The binder covered a surface of helices, strands and loops on the target, a winged-helix domain-containing SelB elongation factor protein from Flavonifractor. Nonpolar and charged side chains lay close together there, offering both hydrophobic packing and polar bonding.

Target sequence: MEALARGGPAAGALPRSPLGSPRPSEEAERELAALYRQLGLAAPAWERVEPRFAGRIKEARRALRRLRERGELAELAPGRYVHRAAAAAAERALRDSFGEHPFRLAQARDILGLSRGDTLLLLELWDSTGVTRREGDARRFT

Starting sequence of the 63-residue minibinder: SEEREAVREFAEYAARALAREGGLDPEETVALARFKLRRRAGPEAGERLFRIFEEIYAEVRRQ

At the start, the binder's second helix made the contacts. Its Leu32 touched target Ala77, and its Phe35 lay along target Glu75 to Pro78. Binder Lys36 formed a salt bridge with target Glu124, while binder Arg39 hydrogen-bonded to the backbone of target Glu75 and rested against target Leu125 and Ser128.

All structures and effects described here came from computation, not from experiment. Each mutant was made from, and compared with, the best design so far, called the reference. Replacements always refer to the binder.

## Mutant 1: L32F

The replacement L32F, in the second helix, was expected to enhance affinity. Leucine had reached only target Ala77, whereas the larger ring also met Leu121 and Glu124, which probably helped. The binder shifted, so that its Tyr13 hydrogen-bonded to target Glu124 and touched Arg134, while its Arg39 left target Leu125 and Ser128. This mutant became the reference.

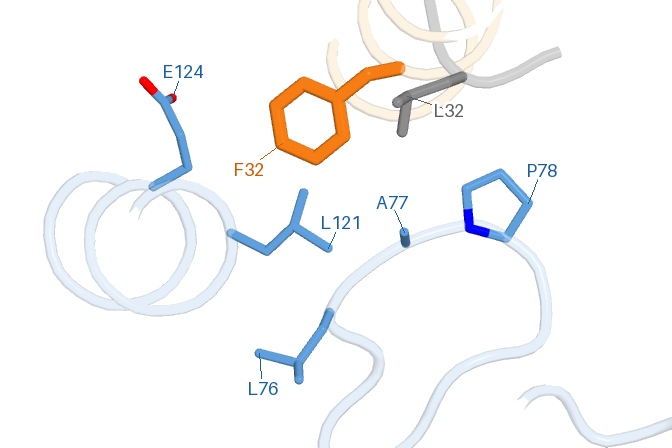
L32F near target Ala77, Leu121 and Glu124, with the old side chain gray, the new one orange and target residues blue. The close-ups each come from a single predicted structure, whose polar contacts are dashed; the text goes by what most predictions agree on, which may be fewer bonds.

## Mutant 2: F35L

With F35L, also in the second helix, affinity was expected to fall sharply. The phenylalanine had covered target Glu75, Leu76, Ala77 and Pro78, and with leucine no reliable binding arrangement emerged. This particular design may have depended on the ring's broad surface, and Phe35 was kept.

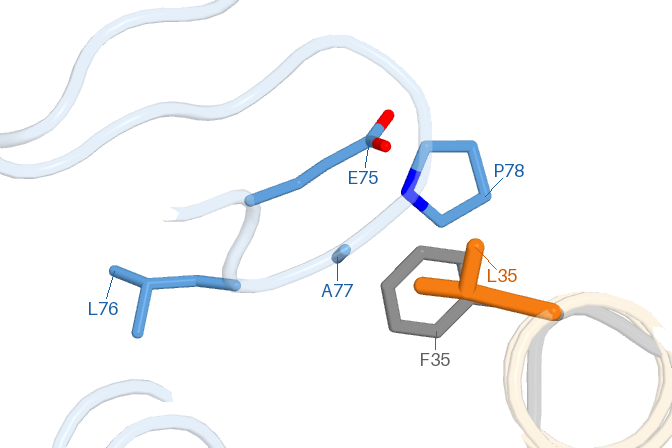
F35L beside target Glu75, Leu76, Ala77 and Pro78.

## Mutant 3: A15H, L18Y and F32L

Together, A15H and L18Y in the first helix and F32L in the second were expected to enhance affinity greatly. Binder Tyr18 lay against target Leu120 and Glu124, as leucine had, and added a hydrogen bond to Glu124. Tyrosine suits such a spot, with a ring for nonpolar atoms and a hydroxyl for a carboxylate. Binder Leu32 kept target Ala77 and Leu121 but gave up Glu124, and position 15 made no lasting contact before or after.

Elsewhere, binder Glu21 gained a salt bridge with target Arg116 and binder Arg39 recovered its packing, while binder Arg16 lost a salt bridge with target Asp137. No single replacement could be credited, and all three passed into the new reference.

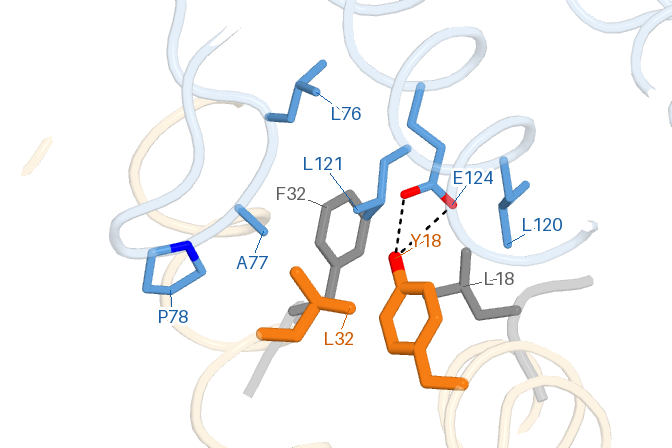
L18Y and F32L with target Ala77, Leu120, Leu121 and Glu124.

## Mutant 4: R20E

Reversing a charge in the first helix with R20E was expected to leave affinity essentially unchanged. Neither side chain engaged the target consistently, which probably explained the tolerance, although binder Arg39 did slip off target Leu125. The reference stayed as it was.

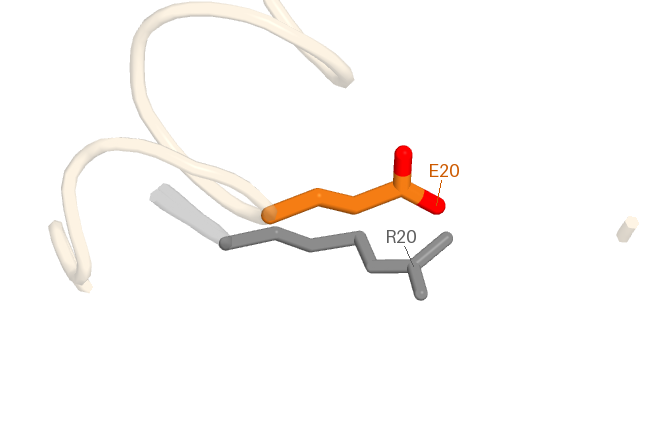
R20E, with no target residue near enough to draw.

## Mutant 5: Y13R, L32Q and A45E

The combination of Y13R, L32Q and A45E, one in each helix, was expected to reduce affinity severely. No dependable complex was predicted. Binder Tyr13 had hydrogen-bonded to target Glu124, binder Leu32 had touched target Ala77 and Leu121, and binder Ala45 had no regular partner. Placing a polar amide against nonpolar side chains was a plausible cost, as was losing the tyrosine, but the effects could not be separated. None was retained.

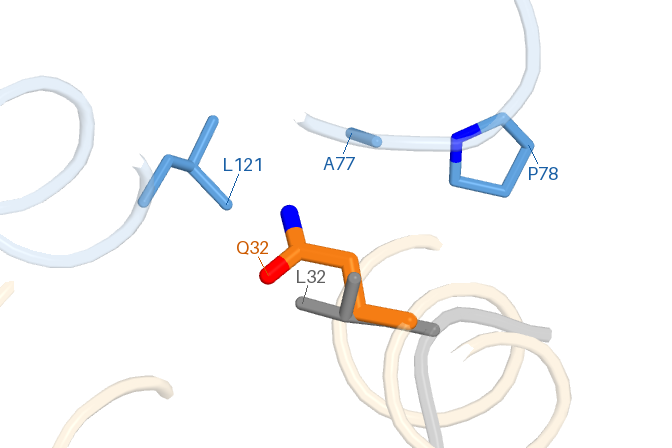
L32Q near target Ala77, Pro78 and Leu121.

## Mutant 6: R20E and F35L

Pairing R20E with F35L was expected to enhance affinity. Binder Leu35 touched target Glu75 and Ala77, giving up Leu76 and Pro78, and position 20 still had no stable contact. Binder Tyr13 gained packing with target Glu124 and a hydrogen bond to Arg139. Binder Glu21 traded its salt bridge with target Arg116 for a backbone hydrogen bond, and binder Leu32 left target Ala77.

Since R20E alone had been neutral, the gain pointed to F35L or to the pairing. Yet F35L had been very unfavorable in mutant 2, where positions 15, 18, 20 and 32 differed, so its value evidently depended on the rest of the binder. Both replacements joined the reference.

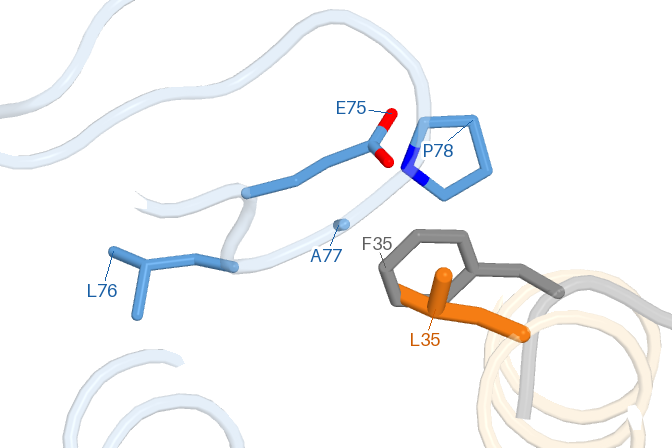
F35L alongside the target segment from Glu75 to Pro78.

## Mutant 7: A45E

No appreciable change in affinity was expected from A45E. This third-helix position stayed clear of the target with either side chain, which suggested that Y13R, L32Q or both had caused the loss in mutant 5. Ala45 remained in the reference.

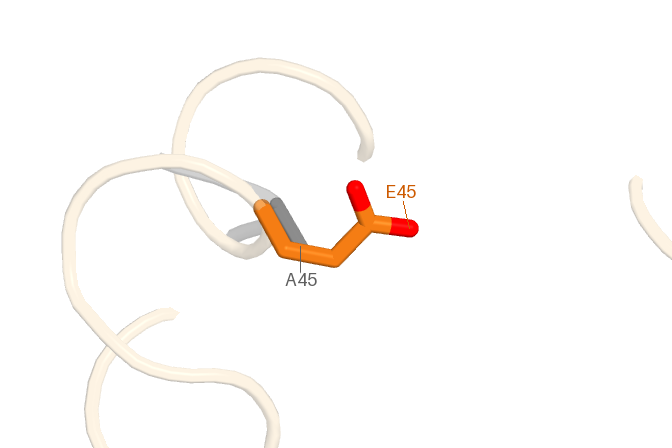
A45E, with no target residue within drawing range.

## Mutant 8: Y18M

Y18M was expected to reduce affinity markedly. Methionine is hydrophobic but flexible, and lacks both the ring that had lain against target Leu120 and Glu124 and the hydroxyl that had bonded to Glu124. The binder could no longer be placed with confidence, and the tyrosine was kept.

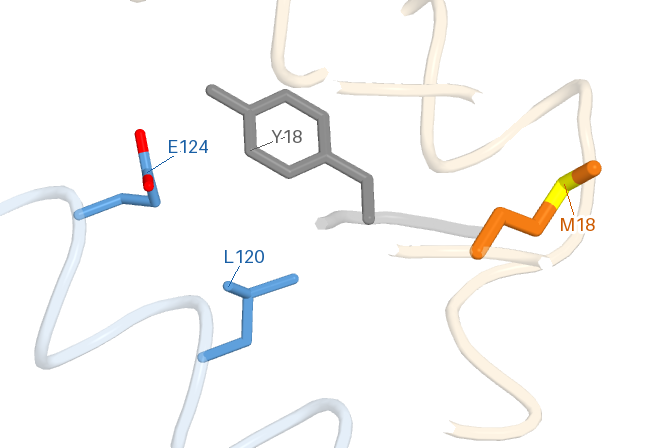
Y18M next to target Leu120 and Glu124.

## Mutant 9: K36H

A large reduction in affinity was expected for K36H, in the second helix. Lysine had formed a salt bridge with target Glu124 and hydrogen bonds to its backbone and to Ser128. Histidine, shorter and mostly uncharged, hydrogen-bonded to Glu124 and touched target Asp127 and Ser128, but made no salt bridge.

Binder Arg39 gained a hydrogen bond to target Ser128, but binder Tyr18 and Leu24 both left target Leu120, and binder Gly22 lost its backbone hydrogen bond with target Gly117. The lysine thus seemed to help seat the whole binder, and it stayed.

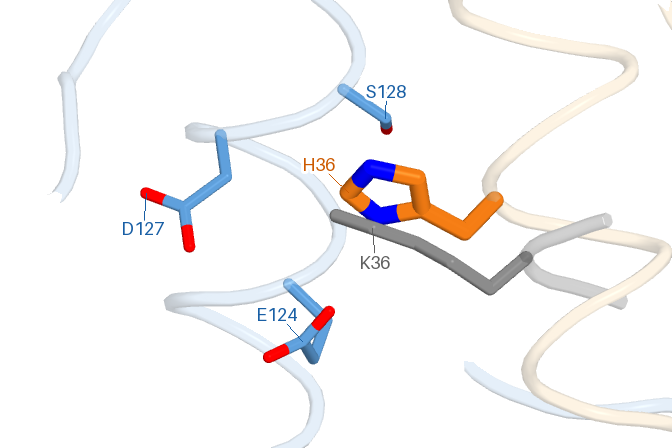
K36H with target Glu124, Asp127 and Ser128.

## Mutant 10: F10L

In the first helix, F10L was expected to enhance affinity. Neither residue made sustained contact with the target, and binder Lys36 even lost its hydrogen bonds to target Ser128 and the Glu124 backbone, though the salt bridge survived. The contacts did not explain the gain; altered packing within the binder was one possibility. This mutant became the reference.

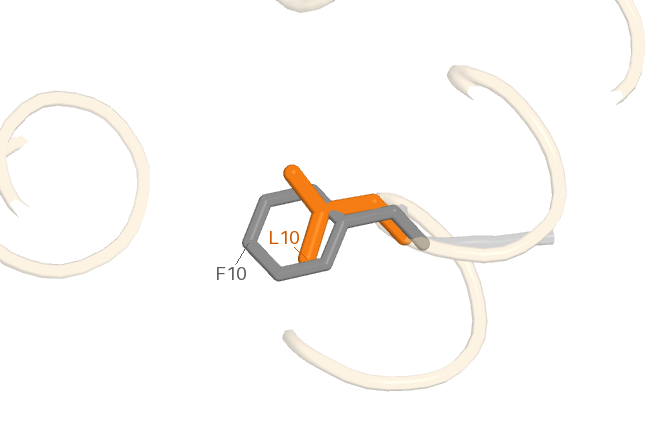
L10 replacing phenylalanine (F10L), with no target residue close enough to show.

## Mutant 11: L32V

Shortening a side chain with L32V was expected to reduce affinity considerably. Binder Leu32 had by now settled against target Leu120 and Leu121. Valine reached only Leu121, and binder Leu24 also lost hold of Leu120. The position apparently needed a hydrophobic residue of at least leucine's reach, and valine's lower helix propensity may have added to the cost. Leu32 was retained.

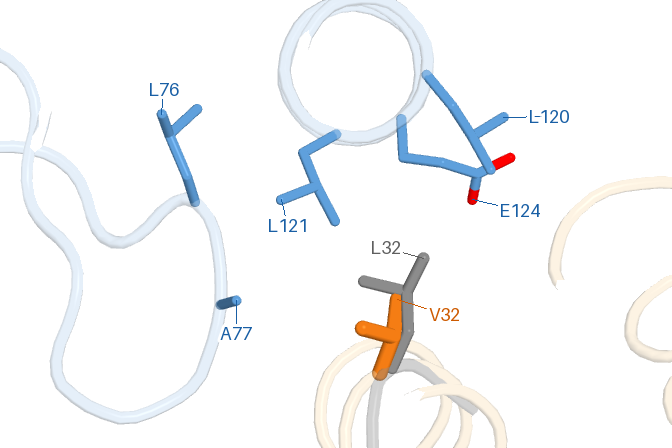
L32V near target Ala77, Leu120 and Leu121.

## Mutant 12: E20D and L35Y

When E20D was combined with L35Y, affinity was expected to drop steeply, and no trustworthy arrangement of the complex was found. Binder Glu20 had only grazed target Arg116, whereas binder Leu35 had rested on target Glu75 and Ala77. Tyrosine was therefore the likelier cause. Phenylalanine had fitted there earlier, so the added hydroxyl or the altered seating of the binder may have mattered. Neither replacement was kept.

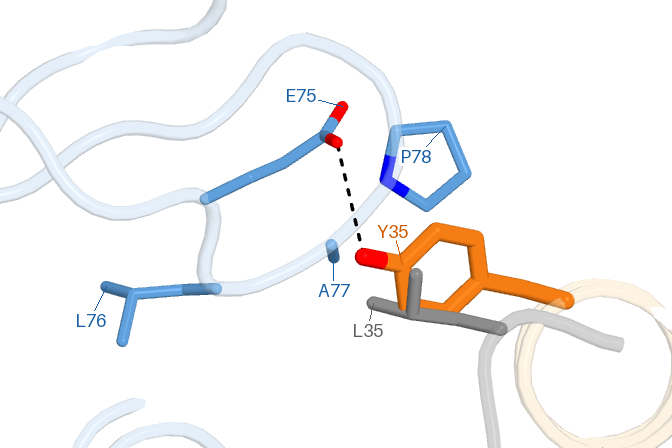
L35Y by target Glu75, Leu76, Ala77 and Pro78.

## Mutant 13: Y18L

Restoring the starting residue with Y18L was expected to bring a large loss of affinity. The binder moved to a different position, in which Leu18 had no persistent contact with the target. Leucine had reached target Leu120 and Glu124 in an earlier design, but this one appeared to rely on the tyrosine's ring and its hydrogen bond to Glu124. The reference was unchanged.

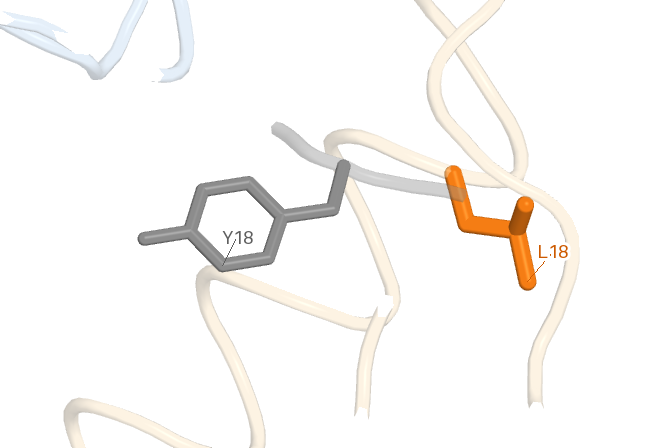
Y18L, with no target residue near enough to appear.

## Mutant 14: G23Q, L32V and R39F

The loop replacement G23Q, made with L32V and R39F in the second helix, was expected to reduce affinity strongly. The mutant had no well-defined binding mode. Binder Gly23 had merely brushed target Arg116, while phenylalanine could not supply the side-chain hydrogen bond from binder Arg39 to the backbone of target Glu75. Because L32V was very costly by itself, the effects of the other two remained uncertain. All three were discarded.

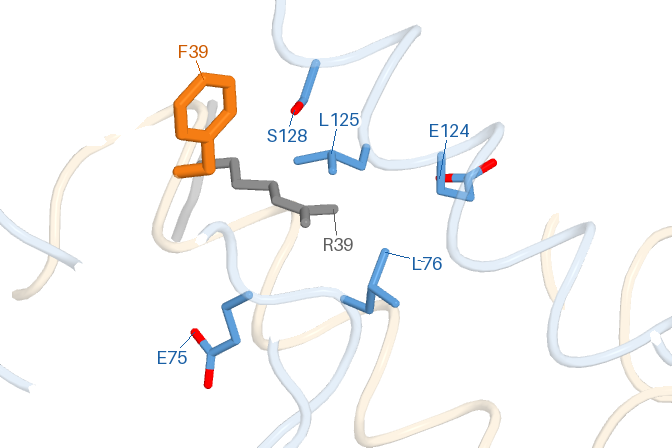
R39F among target Glu75, Leu125 and Ser128.

## Mutant 15: Y18G and L35I

Y18G together with L35I was expected to reduce affinity. The binder sat differently: its Gly18 offered no side chain to target Leu120 and Glu124, and its Ile35 met target Leu41, Ala89 and Ala90 instead of Glu75 and Ala77. Given the other results at position 18, losing the tyrosine probably contributed, but isoleucine was not tested alone. Neither was carried forward.

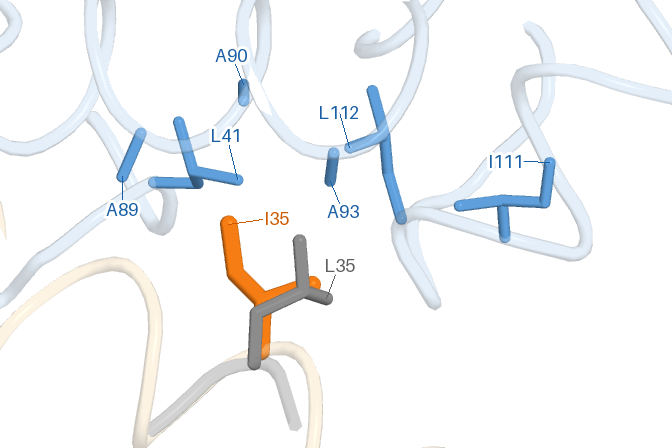
L35I with target Leu41, Ala89 and Ala90.

## Mutant 16: E20D

On its own, E20D was expected to leave affinity about the same. Aspartate, like glutamate, made only glancing contact with target Arg116. This neutrality supported L35Y as the main cause of the loss in mutant 12. Glu20 stayed in the reference.

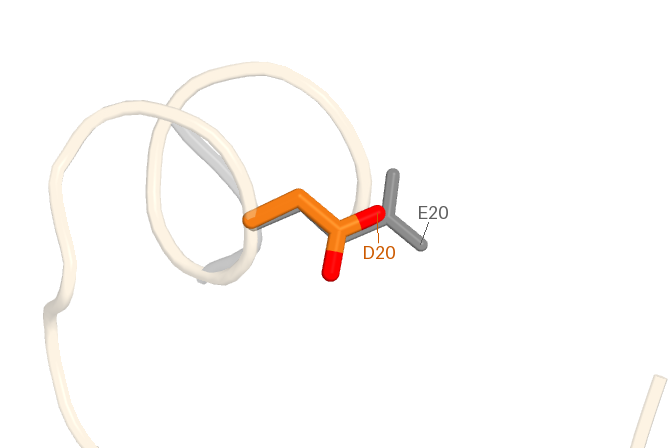
E20D, with no target residue close enough to draw.

## The resulting design

The best design overall was mutant 10, which carried F10L, A15H, L18Y, R20E and F35L, with position 32 back at leucine. Its interface was modelled with confidence, and its expected affinity was far above that of the start.

Final sequence: SEEREAVRELAEYAHRAYAEEGGLDPEETVALARLKLRRRAGPEAGERLFRIFEEIYAEVRRQ

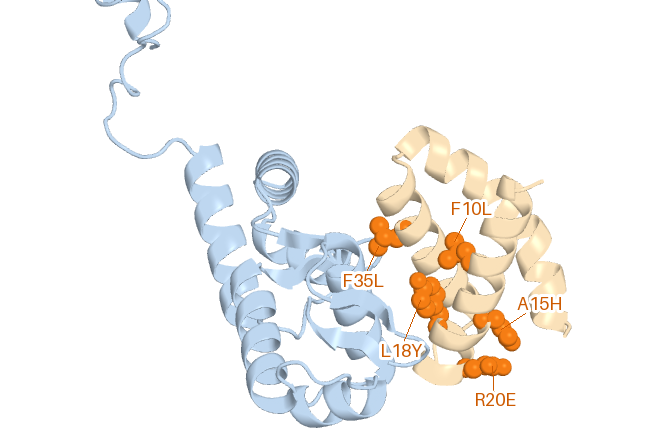
The whole final complex, with the target pale blue, the binder pale orange and side chains that differ from the start as orange spheres.

## What the target asked of a binder

The predictions favored surrounding target Glu124 with complementary partners: hydrogen-bonding tyrosines at binder positions 13 and 18, and a positively charged lysine at 36. Beside them, target Leu120 and Leu121 called for nonpolar cover, supplied by binder Tyr18, Leu24 and Leu32. At binder position 35, leucine suited target Glu75 and Ala77 once the other replacements were present. Binder Arg39 bonded to the backbone of target Glu75, and binder Arg16 paired with target Asp137, although neither arginine, nor Tyr13, was tested alone.

The predictions argued against methionine or leucine in place of Tyr18, valine at 32, histidine at 36 and probably tyrosine at 35. They tolerated charge changes at binder positions 20 and 45, and favored leucine at 10 for reasons the contacts did not reveal. Above all, they favored judging each side chain in its current surroundings, since the same replacement could hurt one design and form part of an improvement in another.